Student: The target is an Imm30 family immunity protein from Bacillaceae: MDYTDVIHRLKDNRLMHSEQEIILFEEALEEVANTNDDHLIGQLMDVLDDETEQEEVMWGLIHIHTIEYLSGFSPKRGLKQMIAAVPMNIEKSREWMVILHYRILNHDDYRNLFIEALKEADIICKSVVLNLLEDIKDDNPSDFTDKVEEVKKGLCT

The starting nanobody, numbered sequentially along its chain, is: QVQLVESGGGLVQAGGSLRLSCTASGRTINGFNMAWFRQAPGKERDRVSAIRLSGRYTWYHDSVKGRFTISRDNAKNTVYLQMNSLKPEDTAVYYCAARDARYGYPDSEYGYWGQGTQVTVSS

A model of the two together, with the target as the first chain:
């Protein structure tokens, strides 16, 4: 199946300024959810955008049918794609990157696999992700200090 | 558990201004998307304004655009609604509400609510 068209429709309609853009985005989102192809996660990360007018619809990329669902097939492979996508997307979709990392940190199994995936990442990806984790810790010290420090310690072993 | 307490309501004449505050306790608001709702007598509760985690992205109902401004001060664990050019139709109980982005967003309804503060705008 050629996924170029569905990714293009997601990207073109991601700001959802109109009801038509919402409909097209939701239709493309459903198509992606039906693919069961977890190699798309990196491309789906590129669709996220903080300037979307339909935050609740864009959660569909994160939550039920796309990025998190597809990563469940091979969690480490999914996490590697997410990490690799962060540097190119941190400016456009910083809040979405924060949300994704909240969810990774809050799942013990995913956090352990995330440490392994992050060890294998290049130095630019590591640097950008670690800076993001420091911001998460500073903003949510009671929720995330121990979890962020666990990741940092894991990178050293 | 987060507890939300609104303040700043009261009686004001049409054309006047009020500033509502919503102070949270128990947890920081840094990981929450926050909103103000209002409910007039006999009406359904409607979302008036919303503000996302960073404070950079806001939403306003058309009936209040240009008159109301939502903001947040995460260091004070507080969300504000500055209400200018008030009209009698703004009379309602105003509620602060929160969704926790840290633990899941198909808890897609606002899961945390304050008890409300009355705003009355006289003509």
């Amino acid at each position: 199946m050629d996924y170029t068209d569905v990714i293009h429709r997601l990207k073109d309609n991601r700001l959802m300024h109109s009801e038509q853009e919402i409909i097209l985005f939701e239709e493309a989102l459903e198509e992606v959810a039906n693919t069961n192809d977890d190699h798309l996660i990196g491309q789906l990360m590129d669709v996220l955008d903080d300037e979307t007018e339909q935050e609740e619809v864009m959660w569909g990329l994160i939550h039920i049918h796309t990025i998190e669902y597809l990563s469940g097939f091979s969690p480490k492979r999914g996490l590697k794609q997410m990490i690799a996508a962060v540097p190119m997307n941190i400016e456009k979709s910083r809040e979405w990157m924060v949300i994704l990392h909240y969810r990774i940190l809050n799942h013990d199994d995913y956090r352990n696999l995330f440490i392994e995936a992050l060890k294998e990442a290049d130095i630019i990806c590591k640097s950008v992700v670690l800076n993001l984790l420091e911001d998460i810790k500073d903003d949510n010290p009671s929720d995330f200090t121990d979890k962020v420090e666990e990741v940092k310690k894991g990178l050293c072993t | 558990q987060v507890q939300l307490v609104e303040s700043g309501g009261g009686l004001v004449q049409a054309g006047g201004s009020l500033r509502l505050s919503c102070t949270a306790s128990g947890r920081t608001i840094n990981g929450f998307n926050m909103a103000w709702f209002r409910q007039a007598p006999g009406k359904e509760r409607d979302r008036v304004s919303a503000i996302r985690l960073s404070g950079r992205y806001t939403w306003y109902h058309d009936s209040v655009k240009g008159r109301f401004t939502i903001s947040r001060d995460n260091a004070k664990n507080t969300v504000y609604l500055q209400m200018n050019s008030l009209k009698p139709e703004d009379t309602a109980v105003y509620y602060c509400a929160a969704r926790d982005a840290r633990y899941g967003y198909p808890d897609s309804e606002y899961g945390y609510w304050g008890q409300g503060t009355q705003v009355t705008v006289s003509s």

Tutor: Every structure and every effect on binding here is computed, not measured.

Student: The first step is Arg52Lys in CDR2 with Tyr103Asp in CDR3. What do the old residues touch?

Tutor: Binder Arg52 hydrogen-bonds to the target's Asp50 backbone, rests on Glu55 and forms a salt bridge with Glu95. Binder Tyr103 contacts target Asn106 and Asp143. Predicted affinity falls sharply. Lysine keeps only the Asp50 bond, and aspartate hardly reaches the target. Arginine's broad charged tip and tyrosine's bulk may both matter, so the starting sequence remains the working design.

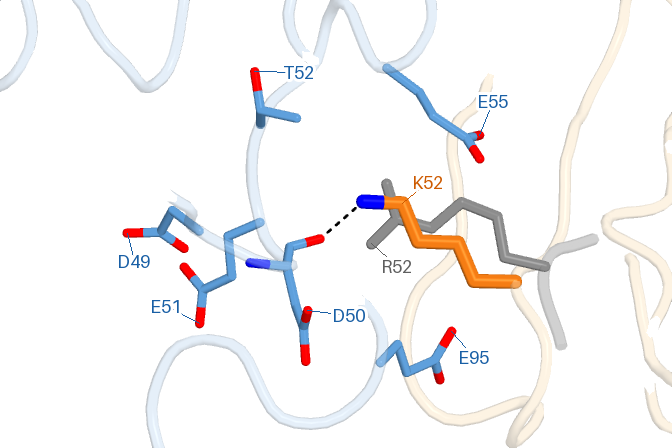
Arg52Lys near target Asp50, Glu55 and Glu95, with the old side chain gray, the new one orange and target residues blue. Dashes in these pictures mark polar contacts in a single prediction; the description keeps to bonds found in a majority of the models.

Student: What about Arg52Gly with CDR3's Arg99Asn, Asp107Glu and Glu109Ser?

Tutor: Besides Arg52's contacts, this removes binder Arg99's salt bridge to target Glu56; the other positions have no steady contact. The design ranks far worse, with no reliable binding pose. Losing positive charges opposite an acidic patch is a plausible cause.

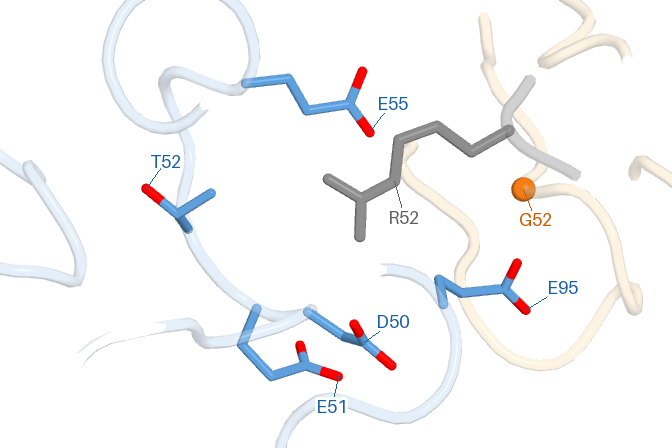
Arg52Gly beside target Asp50, Glu55 and Glu95.

Student: And Ser54Pro and Gly55Pro in CDR2, with Arg99Leu and Arg102Leu?

Tutor: Binder Ser54 hydrogen-bonds to target Glu95, Gly55 has no lasting contact, and Arg99 pairs with target Glu56. Binder Arg102, in CDR3, lies against target Tyr102 and Phe144 and bonds to Asn106, Asn140 and Asp143. The modelled interaction gets much weaker, and no pose is trustworthy. Proline cannot donate a backbone hydrogen bond, and adjacent prolines might distort CDR2.

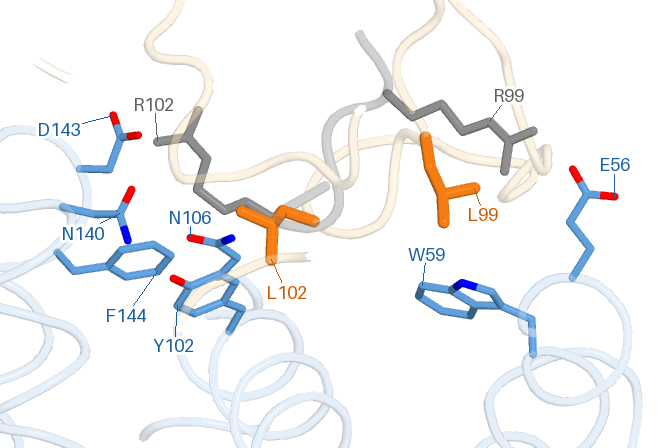
Arg102Leu and Arg99Leu, with target Glu56, Tyr102, Asp143 and Phe144.

Student: Next come Ala101Val, Arg102Ile and Gly104Glu, all in CDR3.

Tutor: Binder Ala101 grazes target Trp59, Ile99 and Tyr102, Arg102 has the network just described, and Gly104 brushes target Arg103. Predicted affinity rises, and this becomes the working design. Isoleucine packs against target Tyr102, Asn140 and Phe144, while the other new residues touch only lightly. Salt bridges from binder Arg102 and Arg27 to target Asp143 disappear, so nonpolar packing may compensate, though no single mutation can be credited.

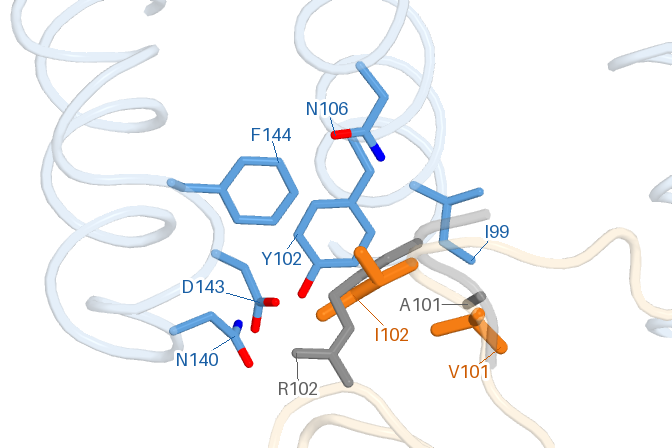
Arg102Ile and Ala101Val near target Ile99, Tyr102, Asn140 and Phe144.

Student: What happens with Gly31His in CDR1 and Glu109Gly in CDR3?

Tutor: Binder Gly31 skims target Tyr102 and Asn140, while Glu109 has no steady partner. The modelled interaction gets stronger, so both mutations carry forward. Histidine lies against target Tyr102, plausibly filling space glycine left empty. Binder Val101 now contacts target Ile99 and Arg103, and binder Arg27 regains target Asp143, although binder Ile102 and Tyr103 lose some contacts. Shedding a negative charge may also help.

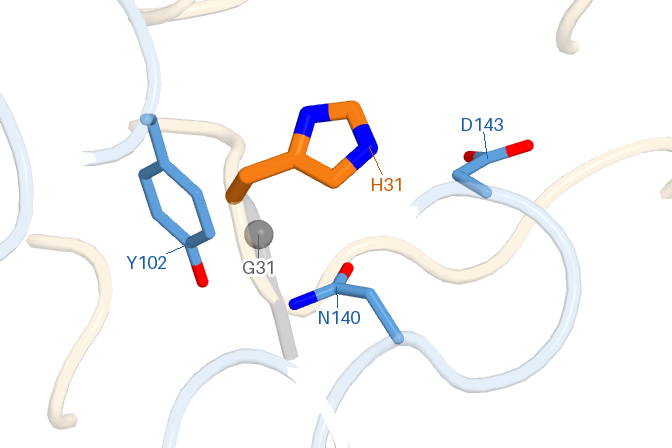
Gly31His beside target Tyr102, Asn140 and Asp143.

Student: How about Gly55Ser, Tyr57Arg, Arg99His and Val101Leu?

Tutor: Binder Gly55 has no stable contact, but its CDR2 neighbor Tyr57 covers target Asp50, Glu51 and Glu95. Binder Arg99 pairs with target Glu55 and Glu56, and Val101 nestles against target Trp59, Ile99 and Tyr102. This ranks far worse. Arg57 makes salt bridges to target Asp50 and Glu51 but leaves Glu95, His99 disengages, and Leu101 keeps the packing without valine's backbone bond to target Arg103. The new salt bridges apparently cannot offset the losses.

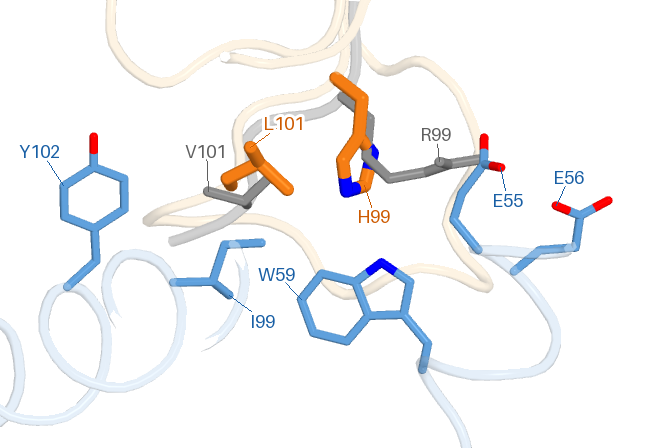
Val101Leu and Arg99His, with target Glu55, Glu56, Trp59, Ile99 and Tyr102.

Student: And Arg52Tyr, Leu53Ile and Tyr103Thr?

Tutor: Binder Arg52 holds target Asp50, Glu55 and Glu95, and Leu53 beside it leans on target Glu95 and Ile99. Binder Tyr103 packs and hydrogen-bonds with target Asn106. Predicted affinity falls steeply. Tyr52 retains only Glu55, Ile53 only Ile99, and threonine scarcely reaches Asn106. Binder Ser54 and Tyr57 also lose contacts with target Glu95, suggesting that CDR2 loosens as a whole.

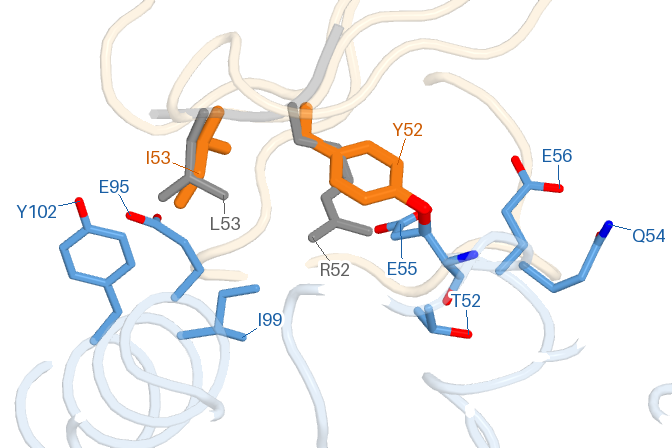
Arg52Tyr and Leu53Ile near target Glu55, Glu95 and Ile99.

Student: What of Asn30Asp, Arg52Met, Val101Ile and Tyr110Val?

Tutor: Binder Asn30, in CDR1, bonds to the target's Asp139 backbone, and binder Tyr110, in CDR3, grazes target Glu56. Arg52 and Val101 sit as before. The modelled interaction gets far weaker, with no dependable pose. Methionine lacks arginine's charge and hydrogen-bond donors, and Asp30 could repel target Asp139, but these are only inferences.

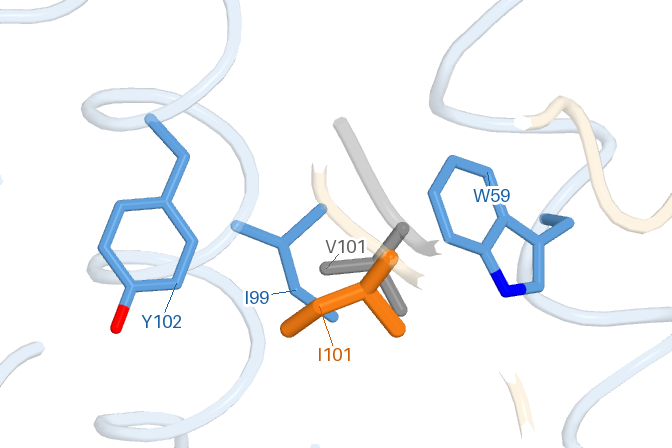
Val101Ile beside target Trp59, Ile99 and Tyr102.

Student: Next are Glu104Met and Pro106Thr in CDR3.

Tutor: Binder Glu104 has a backbone hydrogen bond with target Arg103, and Pro106 rests on target Glu56 and Trp59. The design ranks worse. Methionine reaches target Thr66, Arg103, Ile104, His107 and Tyr110, but threonine gives up proline's packing for a backbone bond with target Arg103, and binder Tyr103 leaves target Asn106. The loop seems to shift, perhaps without proline's rigidity, and the broader contact does not pay for it.

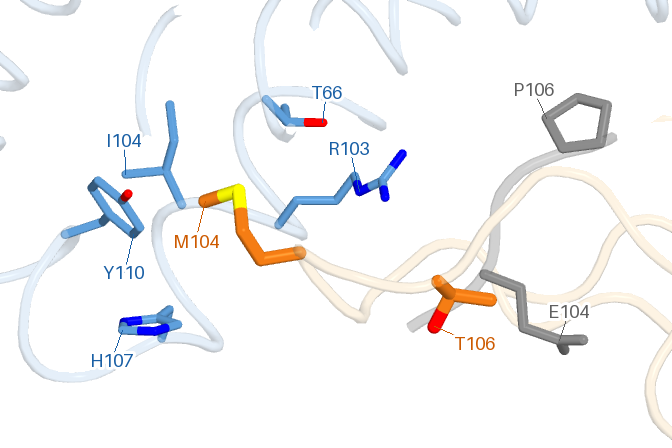
Glu104Met and Pro106Thr, with the old binder laid onto the new pose, near target Thr66, Arg103, Ile104, His107 and Tyr110.

Student: What about Asn33Thr in CDR1, with Arg99Leu, Ile102Gln and Asp107Ser?

Tutor: Binder Asn33 and Asp107 lightly touch target Glu55 and His63, respectively. Arg99 pairs with target Glu55 and Glu56, and Ile102 packs on target Tyr102, Asn106 and Phe144. Predicted affinity rises, giving a new working design. Glutamine stays against the aromatic rings and hydrogen-bonds to target Asn106 and Asp143, which seems to suit this partly polar site. Leu99 and Thr33 make no steady contact, and Ser107 barely any. Framework Arg47 adds a salt bridge to target Glu55, possibly covering for Arg99.

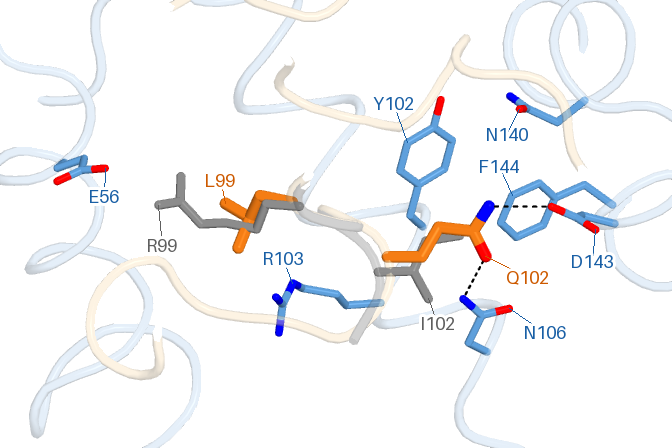
Ile102Gln and Arg99Leu, with target Glu56, Tyr102, Asn106, Asp143 and Phe144.

Student: And Leu53Arg, Gln102Phe and Ser107Asn?

Tutor: Binder Leu53 now only skims target Glu95, Val98, Ile99 and Tyr102, Gln102 has those new hydrogen bonds, and Ser107 brushes target His63. Predicted affinity falls a long way. Phenylalanine packs but cannot make glutamine's bonds. Arg53 gains salt bridges to target Glu95 and Asp139, yet binder His31, Arg52 and Ser54 each lose a contact, so it may unsettle its neighbors.

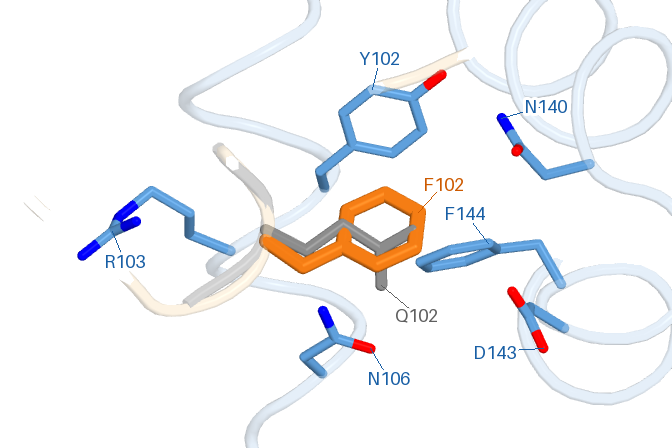
Gln102Phe among target Tyr102, Asn106, Asn140, Asp143 and Phe144.

Student: How do Arg27Asp, Tyr57Asn, Gln102Tyr and Tyr105Arg fare?

Tutor: Binder Arg27, in CDR1, pairs with target Asp143, while Tyr57 and Gln102 sit as described. Binder Tyr105, in CDR3, lies against target Trp59, His63 and Arg103 and hydrogen-bonds to Glu68 and Arg103. The result ranks far worse and yields no convincing pose. Like charges could meet, Asp27 facing target Asp143 and Arg105 facing target Arg103, and the original tyrosines' packing is probably missed.

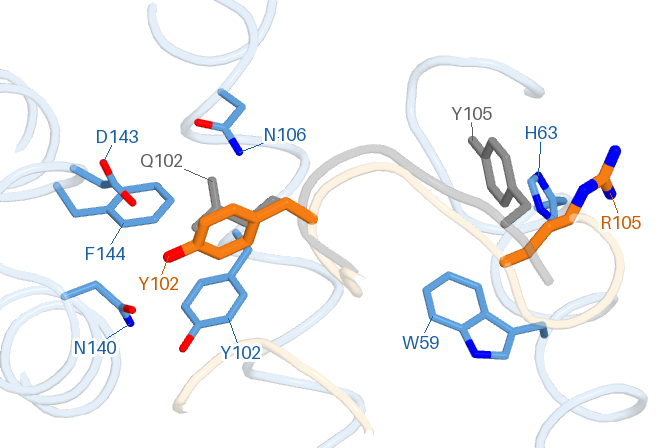
Gln102Tyr and Tyr105Arg, with target Trp59, His63, Tyr102, Asp143 and Phe144.

Student: What about Arg27Lys, Val101Thr and Ser107Asp?

Tutor: Binder Arg27 has its salt bridge to target Asp143, Val101 sits against target Trp59, Ile99 and Tyr102, and Ser107 grazes target His63. Predicted affinity is essentially unchanged, and the working design stays. Lysine loses the salt bridge, while Asp107 gains a hydrogen bond to His63. Threonine, shaped like valine, keeps Trp59, Ile99 and the backbone bond to target Arg103. Small gains and losses may cancel.

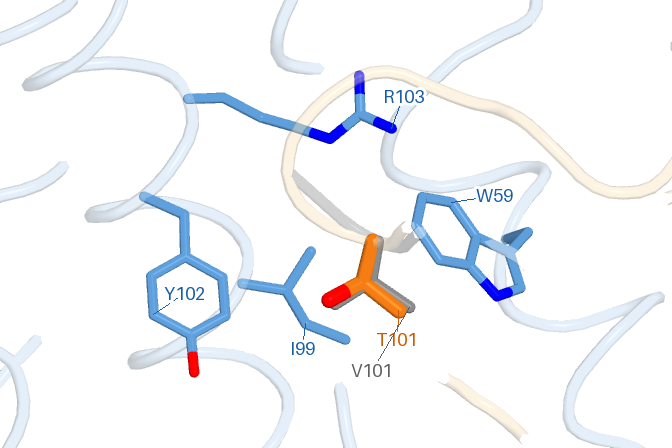
Val101Thr beside target Trp59, Ile99, Tyr102 and Arg103.

Student: And Val101Glu, Gln102Ser and Tyr103Glu?

Tutor: This stretch of CDR3 covers target Trp59, Ile99, Tyr102 and Phe144 and bonds to Arg103, Asn106 and Asp143. The modelled interaction gets much weaker. Binder Glu101 loses Trp59 and Tyr102, Ser102 loses Phe144 and Asp143, and Glu103 hardly touches anything. A carboxylate probably suits valine's nonpolar site poorly, and serine looks too short.

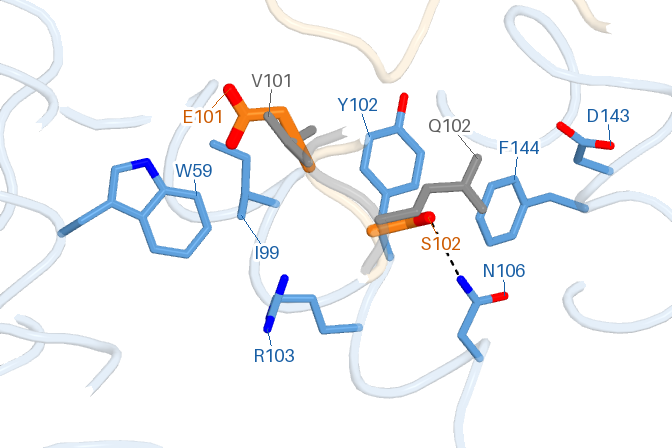
Gln102Ser and Val101Glu near target Trp59, Ile99, Tyr102, Asp143 and Phe144.

Student: What happens with Arg52Lys and Val101His?

Tutor: Binder Arg52 now bonds to the target's Asp50 backbone and lies along Asp50 and Glu55; Val101 occupies its nonpolar site. The pair ranks far worse, without a credible pose. Lysine preserves the charge but perhaps not the fit, and histidine may be too bulky and polar. Either could be responsible.

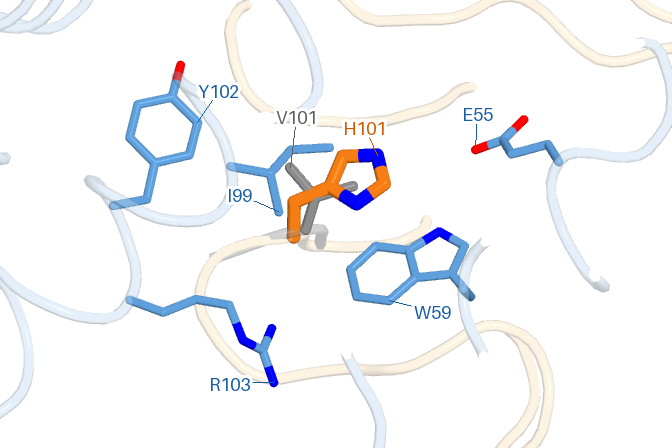
Val101His near target Trp59, Ile99 and Tyr102.

Student: Next are Tyr57Arg, Val101Ala and Gln102Arg.

Tutor: Binder Tyr57 covers target Asp50, Glu51 and Glu95, Val101 meets target Trp59, Ile99 and Tyr102, and Gln102 bonds to target Asn106 and Asp143. Predicted affinity falls heavily. The arginines form salt bridges with target Glu51 and Asp143, but the contacts with Glu95 and Asn106 go, and alanine no longer packs on Trp59 or Ile99. Added charge again seems a poor exchange for close fit.

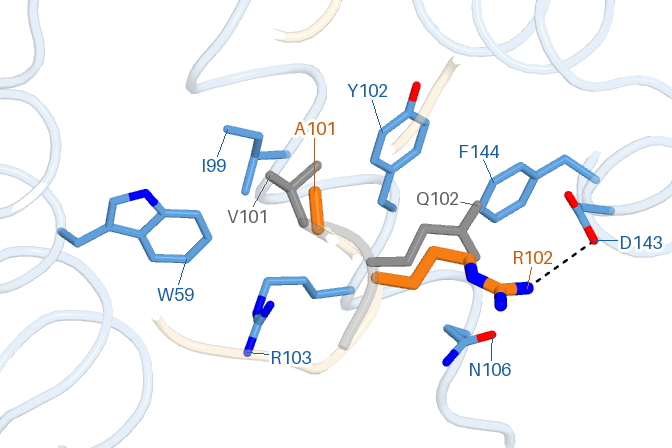
Gln102Arg and Val101Ala, with target Trp59, Ile99, Tyr102, Asn106 and Asp143.

Student: How about Tyr57Asn, Tyr103Thr, Tyr105Pro and Ser107Thr?

Tutor: The binder's tyrosines cover, in order, the target's Asp50 patch, Asn106, and the region around Trp59, Glu68 and Arg103. Ser107 brushes target His63. The modelled interaction gets far weaker. Asn57 bonds to target Asp50 and Glu51 but misses Glu95, Thr103 leaves Asn106, Pro105 keeps only His63, and Thr107 has no steady contact. The smaller side chains probably cover too little surface.

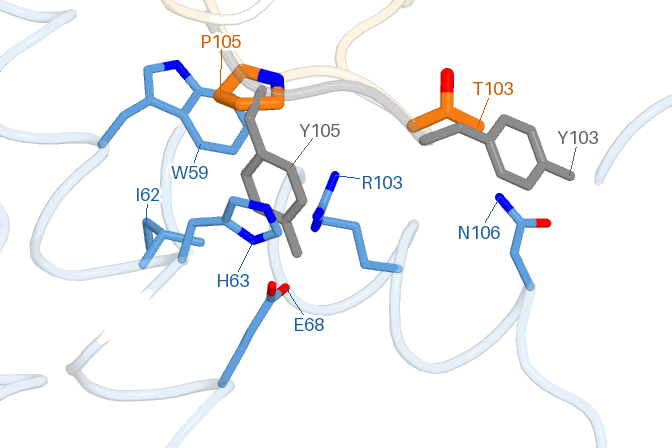
Tyr105Pro and Tyr103Thr near target Trp59, His63, Glu68, Arg103 and Asn106.

Student: And Tyr57Arg, Val101Ser and Tyr105Leu?

Tutor: Binder Tyr57 lies on the target's Asp50 patch, Val101 and Tyr105 both meet target Trp59, and Tyr105 also bonds to target Glu68 and Arg103. This ranks far worse, and no reliable pose emerges. Leucine lacks tyrosine's ring and hydroxyl, and serine offers little nonpolar surface, so several anchors may weaken together.

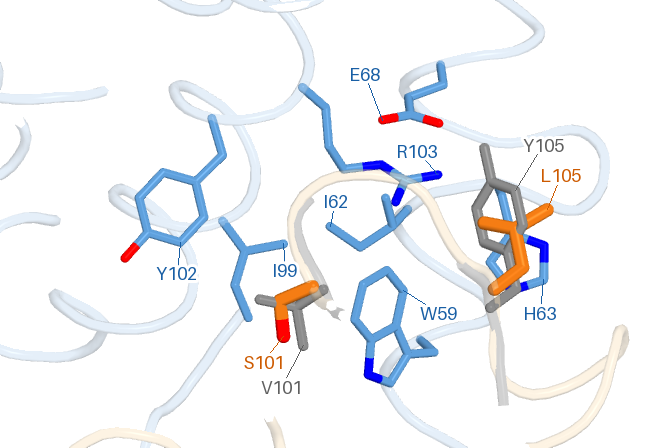
Tyr105Leu and Val101Ser, with target Trp59, His63, Glu68, Ile99 and Arg103.

Student: Which design ranks best overall?

Tutor: The one from step ten, carrying Gly31His, Asn33Thr, Arg99Leu, Ala101Val, Arg102Gln, Gly104Glu, Asp107Ser and Glu109Gly. It ranks far better than the start, with a confidently predicted interface. Its sequence is: QVQLVESGGGLVQAGGSLRLSCTASGRTINHFTMAWFRQAPGKERDRVSAIRLSGRYTWYHDSVKGRFTISRDNAKNTVYLQMNSLKPEDTAVYYCAALDVQYEYPSSGYGYWGQGTQVTVSS

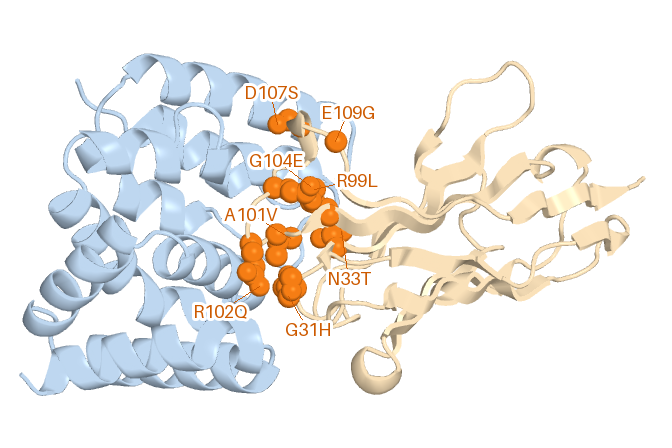
The whole final complex, target pale blue and binder pale orange, with side chains that differ from the start as orange spheres.

Student: So what does this target want from a binder?

Tutor: Mutations always come in groups, so conclusions about single positions are inferences. At the target's acidic patch of Asp50, Glu51, Glu55, Glu56 and Glu95, the predictions favor keeping binder Arg47, Arg52, Ser54 and Tyr57, which combine charge, hydrogen bonds and packing. Binder Arg99 appears dispensable.

Against target Trp59, Ile99 and Tyr102, they favor a compact, branched residue at binder position 101, valine or possibly threonine. Binder position 102 suits glutamine, which can lie against the target's aromatic rings while bonding to Asn106 and Asp143. Binder Arg27, Asn30 and His31 hold the nearby edge at target Asp143, Asp139 and Tyr102. Binder Tyr103 and Tyr105 supply rings and hydrogen bonds, Glu104 bonds through the backbone to target Arg103, and Pro106 rests on target Trp59.

The predictions argue against replacing binder Arg52, even with lysine, shrinking the interface tyrosines, putting charged or bulky residues at binder position 101, and trading well-fitted contacts for extra salt bridges.